# Editing a nanobody against ribonuclease HII

The nanobody in this study covers a largely helical face of ribonuclease HII from a Bacillota bacterium, where arginine and lysine side chains lie beside a hydrophobic patch and an exposed strand. Every structure and outcome here is computed, and none is measured.

Target sequence: MAKWQLEQELMNNGFTLVGGCDEVGRGPLAGPVVAAVTVFKDCRLEGLRDSKRLADKRRRQLSREICAQAVAVGIGVVQNETIDRVNILEATRLAMLSAWRHLHTKAGYLLIDAVDLPSLEGVVPCRSLVRGDQHCASIAAASIIAKVYRDKLMQHYHRLYPMYGFAANKGYPTAEHRAALQEHGPSPIHRRSFNGVETK

Starting nanobody: QVQLVESGGGLVQPGGSLRLSCAASGSFSSVRYVGWYRQAPGEQRESVASMDSDGIIYYADSVKGRFTISRDNAKNTVALQMNSLKPEDTAVYYCHAFLELRGEYRSYWGQGTQVTVSS

Here is the predicted structure of the unmutated complex.
Amino acid sequence: MAKWQLEQELMNNGFTLVGGCDEVGRGPLAGPVVAAVTVFKDCRLEGLRDSKRLADKRRRQLSREICAQAVAVGIGVVQNETIDRVNILEATRLAMLSAWRHLHTKAGYLLIDAVDLPSLEGVVPCRSLVRGDQHCASIAAASIIAKVYRDKLMQHYHRLYPMYGFAANKGYPTAEHRAALQEHGPSPIHRRSFNGVETK
Amino acid sequence: QVQLVESGGGLVQPGGSLRLSCAASGSFSSVRYVGWYRQAPGEQRESVASMDSDGIIYYADSVKGRFTISRDNAKNTVALQMNSLKPEDTAVYYCHAFLELRGEYRSYWGQGTQVTVSS
């Protein structure tokens, strides 16, 4: 279970609003990378853990509770075309920055999973944490929001391009997804710069 | 802006039933979650029931089997059928909705409707 220890320490030291930031979708061969920022004024929400360890129904339930209890929730989406133009690391930073910018209420301190955000230097105090979604409840909350959001987008893309199995694989490189790529070629949402998507 | 208006609260005996309704005004096409929360005096607000945009329903353990959430998209309403009411169900009940707008979730709450279960 992710803990509120760091967030509570920050709040005790005068940061009345603490945000968590995480992304989902760096590894898939298709679809966007999605980031979220979740802003909290208290540390009361229970049951937070990294989104991959949660069953889908529990993840959706927690997403609802996060949205009800957070001060603000921002989402950023960066499409495959932009990922191909810049790279997955910069696309992740762009998604996180977009999630931050969408907030109607900004955090006074931002905890970020693994990736630094140079564009926020001098804007808000930030701290990047290795495996932050496993240790920090605010980051775990952001991972849940991002995962639920991206899974929904991939269900939509499955309806548009049903031959790739996106509803189940979410664009990740499963054997079934790779076989579909060989048979049908890449869809408009495939990341053409990623290994295994195009033949040259 | 979305406005949410609850109705159907009141005083009822233990074992009785009530039906709460929540009418939404304004644009509601981007709803991600809609549902009901309740708050008793001196307690924290707690989730009772909700429905996401795919129709997946959640109930709190304390109300499973007794309460039923439903949505009428044509009337833009959400209802909570409450059966087998207990004194512990006494609370103000709030309609709650999340809409996504331009990359942000926006949370809207109704004014609340009182439910009192008294023997």

Numbering runs sequentially along each chain, without an antibody numbering scheme. All edits are to the binder, and each variant is made from, and compared with, the best design so far.

## What does Y to T at position 105 do?

Prediction: The edit is predicted to impair binding. In CDR3, Y105 lies against the target's C67, V73, I75, I145 and Y149, and forms a backbone hydrogen bond with V73. Threonine yields no reliable pose, probably because it is too small for this hydrophobic patch.

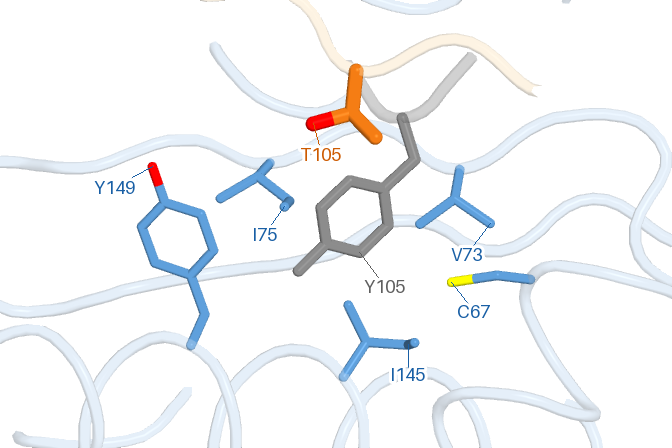
Y to T at position 105, overlaid on the earlier pose near target C67, V73, I75, I145 and Y149, with the old side chain gray, the new one orange and target residues blue. Only one of the repeated predictions is pictured each time, with dashes for its possible hydrogen bonds; some don't hold up in repeat predictions, and the text doesn't count them.

## How does D to W at position 52 fare?

Prediction: This variant is a poorer predicted binder. D52 in CDR2 forms a salt bridge with the target's R60. Bulky, neutral tryptophan cannot, which may be why its placement is uncertain.

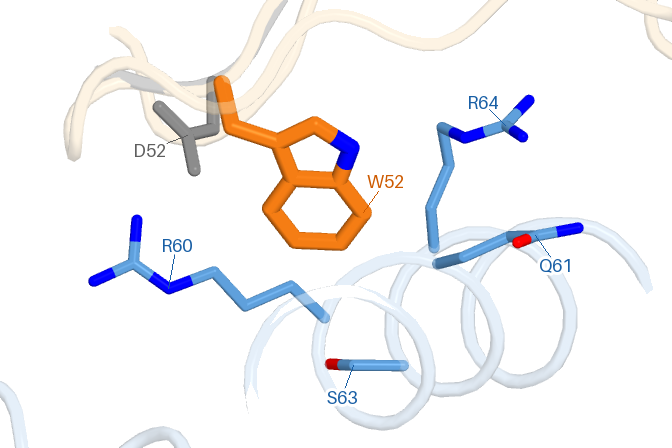
D to W at position 52, overlaid on the earlier pose near target R60, Q61, S63 and R64.

## What about E to N at position 100 with R to G at position 102?

Prediction: The pair comes out behind in the prediction. In CDR3, E100 hydrogen-bonds to and rests on the target's Y149, while R102 only grazes the target's H102. No dependable pose emerges, and either edit could be responsible.

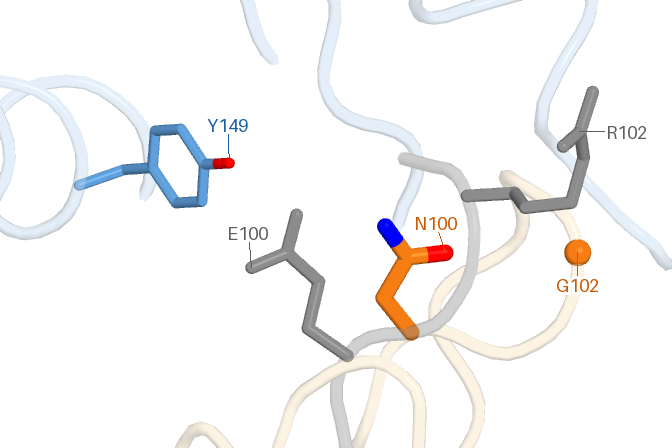
E to N at position 100 and R to G at position 102, with target Y149.

## What follows from I to L at position 56 with S to N at position 107?

Prediction: The modelled interface improves, and both edits are carried forward. The old residues hardly reach the target. Now L56 in CDR2 packs against its R60, while N107 in CDR3 hydrogen-bonds to the backbone of its C67 and touches A68. Better reach at either site may outweigh binder E100 losing contact with target Y149.

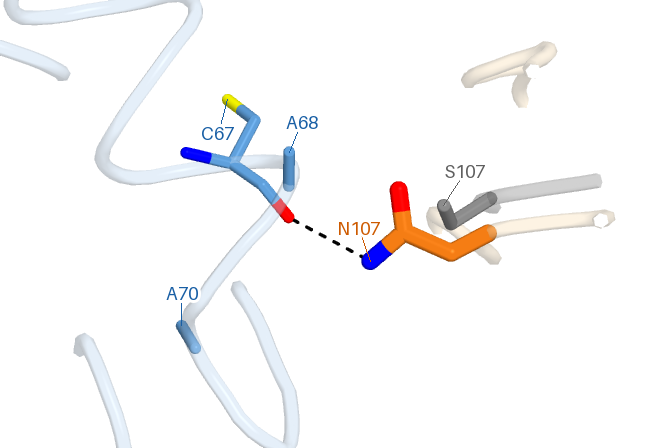
S to N at position 107, with target C67, A68 and A70.

## Does R to K at position 32 matter?

Prediction: Predicted binding is about the same, so arginine stays. R32 in CDR1 leans on the target's Y149, close to the like charge of its K152. Lysine keeps the charge and just brushes K152, while nearby contacts are both gained and lost.

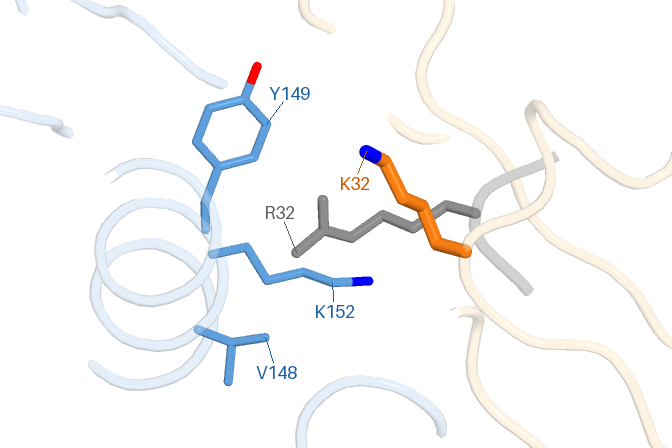
R to K at position 32, with target V148, Y149 and K152.

## What does H to D at position 96 change?

Prediction: The modelled interface deteriorates sharply. H96 in CDR3 rests on the target's A68, and aspartate leaves the pose unresolved. A charge beside this nonpolar side chain is plausibly costly.

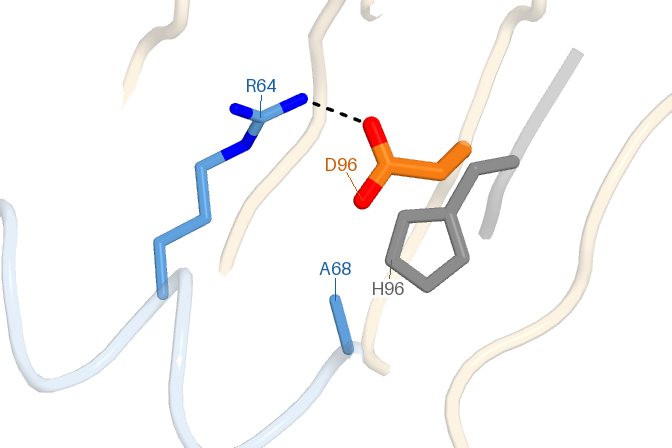
H to D at position 96, with target R64 and A68.

## How does D to Q at position 54 compare?

Prediction: It comes out far behind in the prediction. D54 in CDR2 makes a salt bridge with the target's K152. Glutamine is longer and uncharged, and either difference might explain why no trustworthy pose appears.

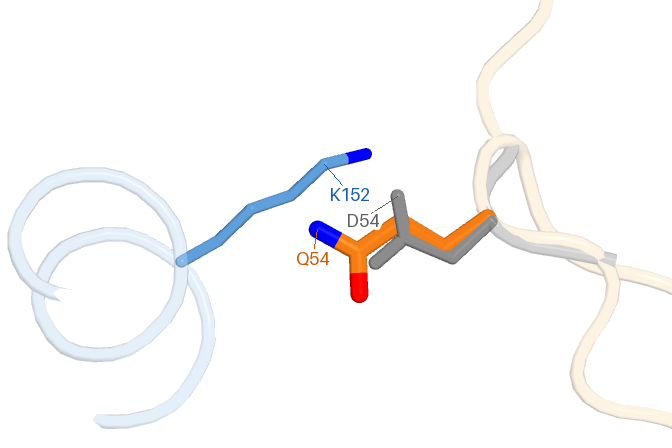
D to Q at position 54, overlaid on the earlier pose near target K152.

## What about V to S at position 34 with Y to K at position 58?

Prediction: Together they are predicted to impair binding severely. V34 in CDR1 has no stable target contact, while Y58 in CDR2 lies on the target's Q61. The variant cannot be placed reliably. Lysine may be repelled by basic target residues, or serine may unsettle the nanobody's fold.

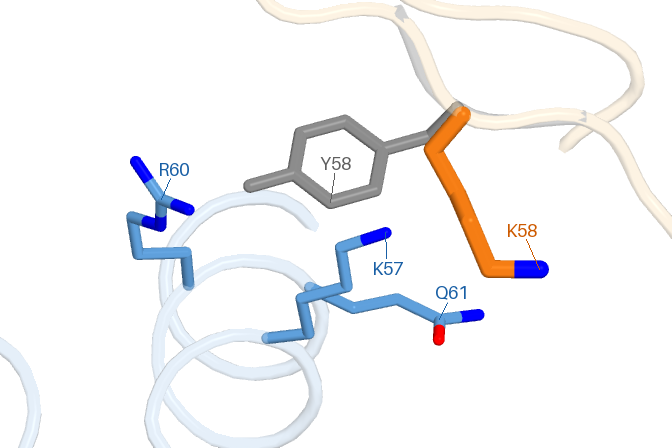
Y to K at position 58, overlaid on the earlier pose near target K57, R60 and Q61.

## What does Y to R at position 58 do alone?

Prediction: This is a much poorer predicted binder. Arginine replaces the ring that rests on the target's Q61, and no convincing pose results. As with lysine, repulsion from the target's K57, R60 and R64 is a likely cause.

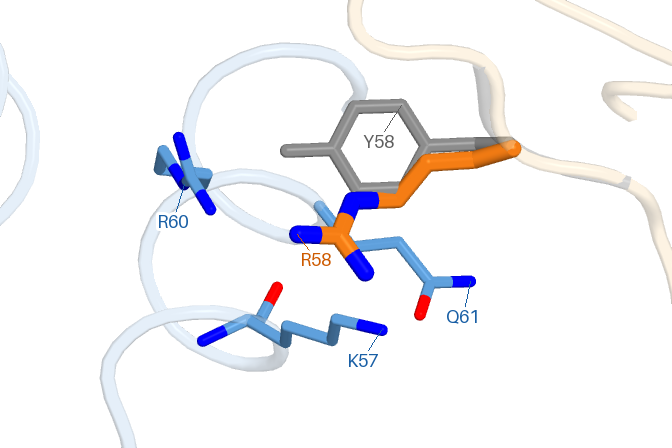
Y to R at position 58, overlaid on the earlier pose near target K57, R60 and Q61.

## How do R to S at position 32 and F to D at position 98 fare?

Prediction: The modelled interface deteriorates greatly. Binder R32 packs against the target's Y149, and F98 in CDR3 covers its C67 and V73. With both replaced, the pose is uncertain. Aspartate seems ill suited to that hydrophobic surface, though the two effects cannot be separated.

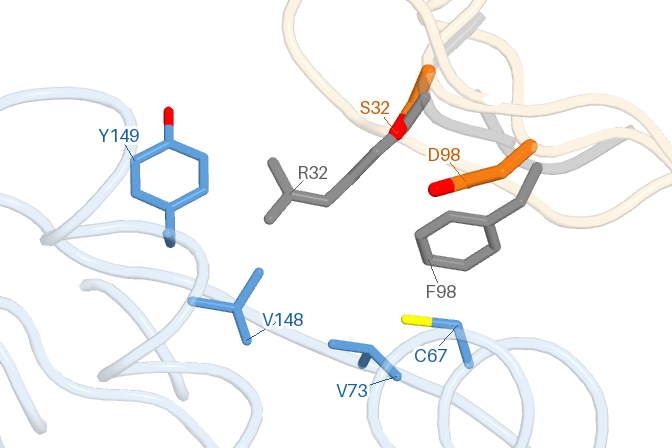
R to S at position 32 and F to D at position 98, overlaid on the earlier pose near target C67, V73, V148 and Y149.

## What happens with Y to R at position 33?

Prediction: The variant comes out roughly level in the prediction and is not kept. Y33 in CDR1 hydrogen-bonds to the target's S63 and packs against S63, R64 and C67. With arginine the nanobody docks differently, R33 forming a salt bridge with target D116 beside the like-charged R93. The tie therefore says little about arginine at the original site.

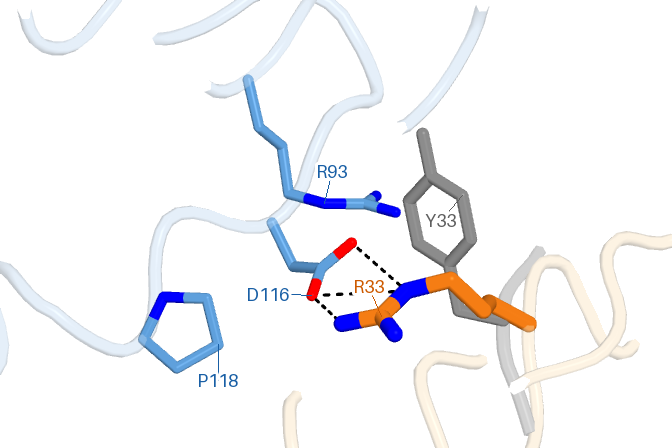
Y to R at position 33, with the old binder overlaid on the new pose near target R93, D116 and P118.

## What does D to E at position 54 do?

Prediction: The edit is predicted to impair binding greatly. Glutamate keeps the charge that pairs D54 with the target's K152, yet gives no credible pose. Taken with glutamine, this suggests that the site needs aspartate's shorter side chain.

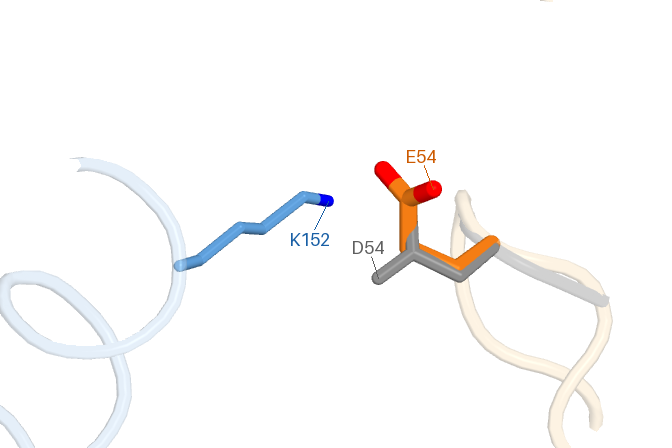
D to E at position 54, overlaid on the earlier pose near target K152.

## How does Y to D at position 58 compare?

Prediction: The variant is a better predicted binder and becomes the best design so far. Packing on the target's Q61 gives way to salt bridges with its R60 and R64. Charge complementarity would explain both this gain and the setbacks with lysine and arginine.

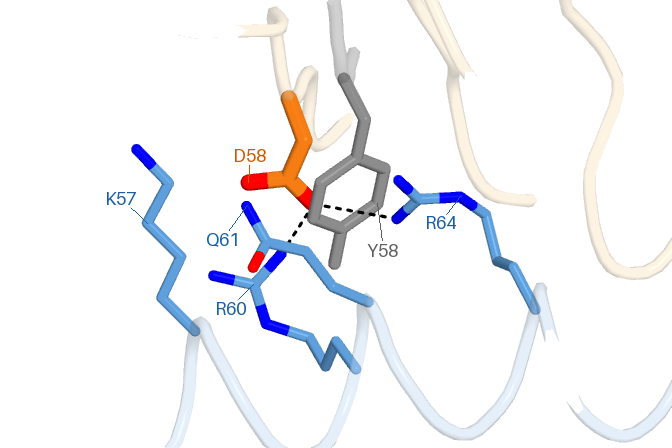
Y to D at position 58, with target K57, R60, Q61 and R64.

## What about Y to D at position 33 with S to F at position 50?

Prediction: The modelled interface improves greatly, and both edits are kept. Like the tyrosine, D33 packs against the target's R64, but it adds a salt bridge. In CDR2, F50 gives up serine's hydrogen bond to R64 and packs against it with a larger side chain. An acid and an aromatic ring both suit arginine, so either may contribute.

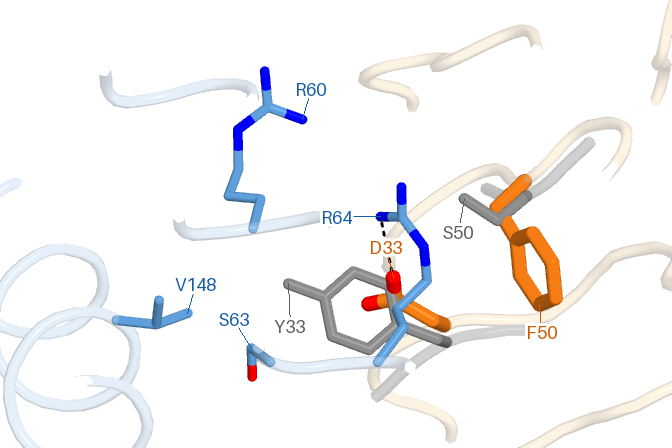
Y to D at position 33 and S to F at position 50, with target R60, S63, R64 and V148.

## What follows from R to F at position 32 with Y to L at position 105?

Prediction: This pair comes out behind in the prediction. Binder R32 hydrogen-bonds to the target's S63, near R64, whereas F32 lies against V148, Y149 and K152. L105 retains the tyrosine's contacts and adds target Y149. Binder D54 loses its salt bridge to target K152, and binder Y37 its hydrogen bond to target E65. These losses may outweigh the added packing, but neither edit can be singled out.

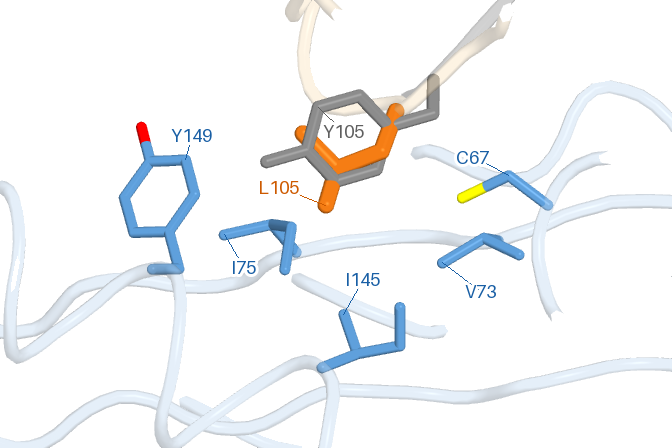
Y to L at position 105, with target C67, V73, I75, I145 and Y149.

## What does F to L at position 98 change?

Prediction: The edit is predicted to improve binding and is kept. F98 touches the target's R64 and C67, and leucine only C67. Binder Y37 and F50 gain packing on target R64 and Q61 respectively, and binder D52 switches from target K152 to R60, but binder D33 and D58 each lose a salt bridge. The smaller side chain may let its neighbors settle, though the contacts do not clearly explain the gain.

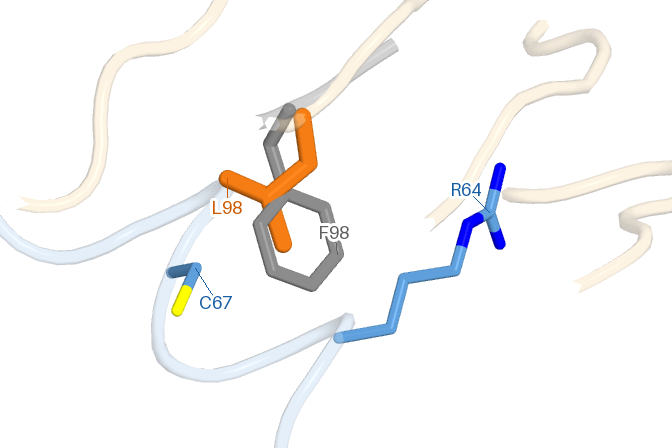
F to L at position 98, with target R64 and C67.

## The resulting design

This variant is the best overall, a far better predicted binder than the start, with a confidently modelled interface. It carries D33, F50, L56, D58, L98 and N107.

Final nanobody: QVQLVESGGGLVQPGGSLRLSCAASGSFSSVRDVGWYRQAPGEQRESVAFMDSDGLIDYADSVKGRFTISRDNAKNTVALQMNSLKPEDTAVYYCHALLELRGEYRNYWGQGTQVTVSS

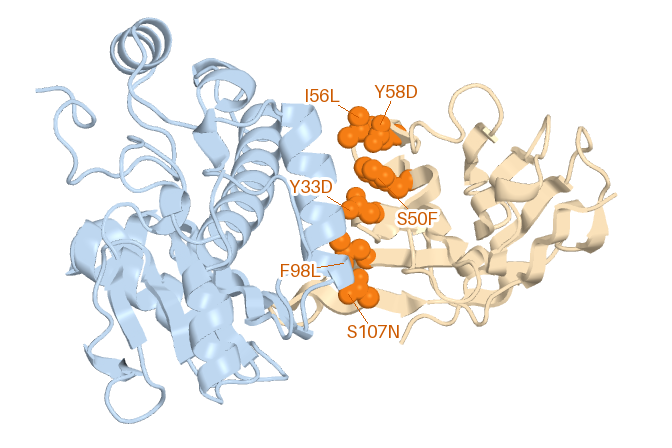
The final complex, with the target pale blue, the binder pale orange and the side chains that differ from the start as orange spheres.

## What this target wants from a binder

The predictions favor aspartates facing the target's basic residues: binder D52 at R60, D54 at K152 and D58 near K57, R60 and R64. Binder D33 and F50, favored as a pair, pack against target R64.

On the hydrophobic side, they favor binder Y105 across target C67, V73, I75, I145 and Y149, and L98 on C67. Binder G103 and Y105 hold the target's strand through backbone hydrogen bonds. Binder L56 and N107, also favored together, add packing on target R60 and a hydrogen bond to the C67 backbone.

The predictions argue against positive charge at binder position 58, a longer side chain at 54, tryptophan at 52 and threonine at 105. Acids appear useful only where they have a partner: aspartate is disfavored at 96 and, less certainly, at 98, both of which face nonpolar target surface.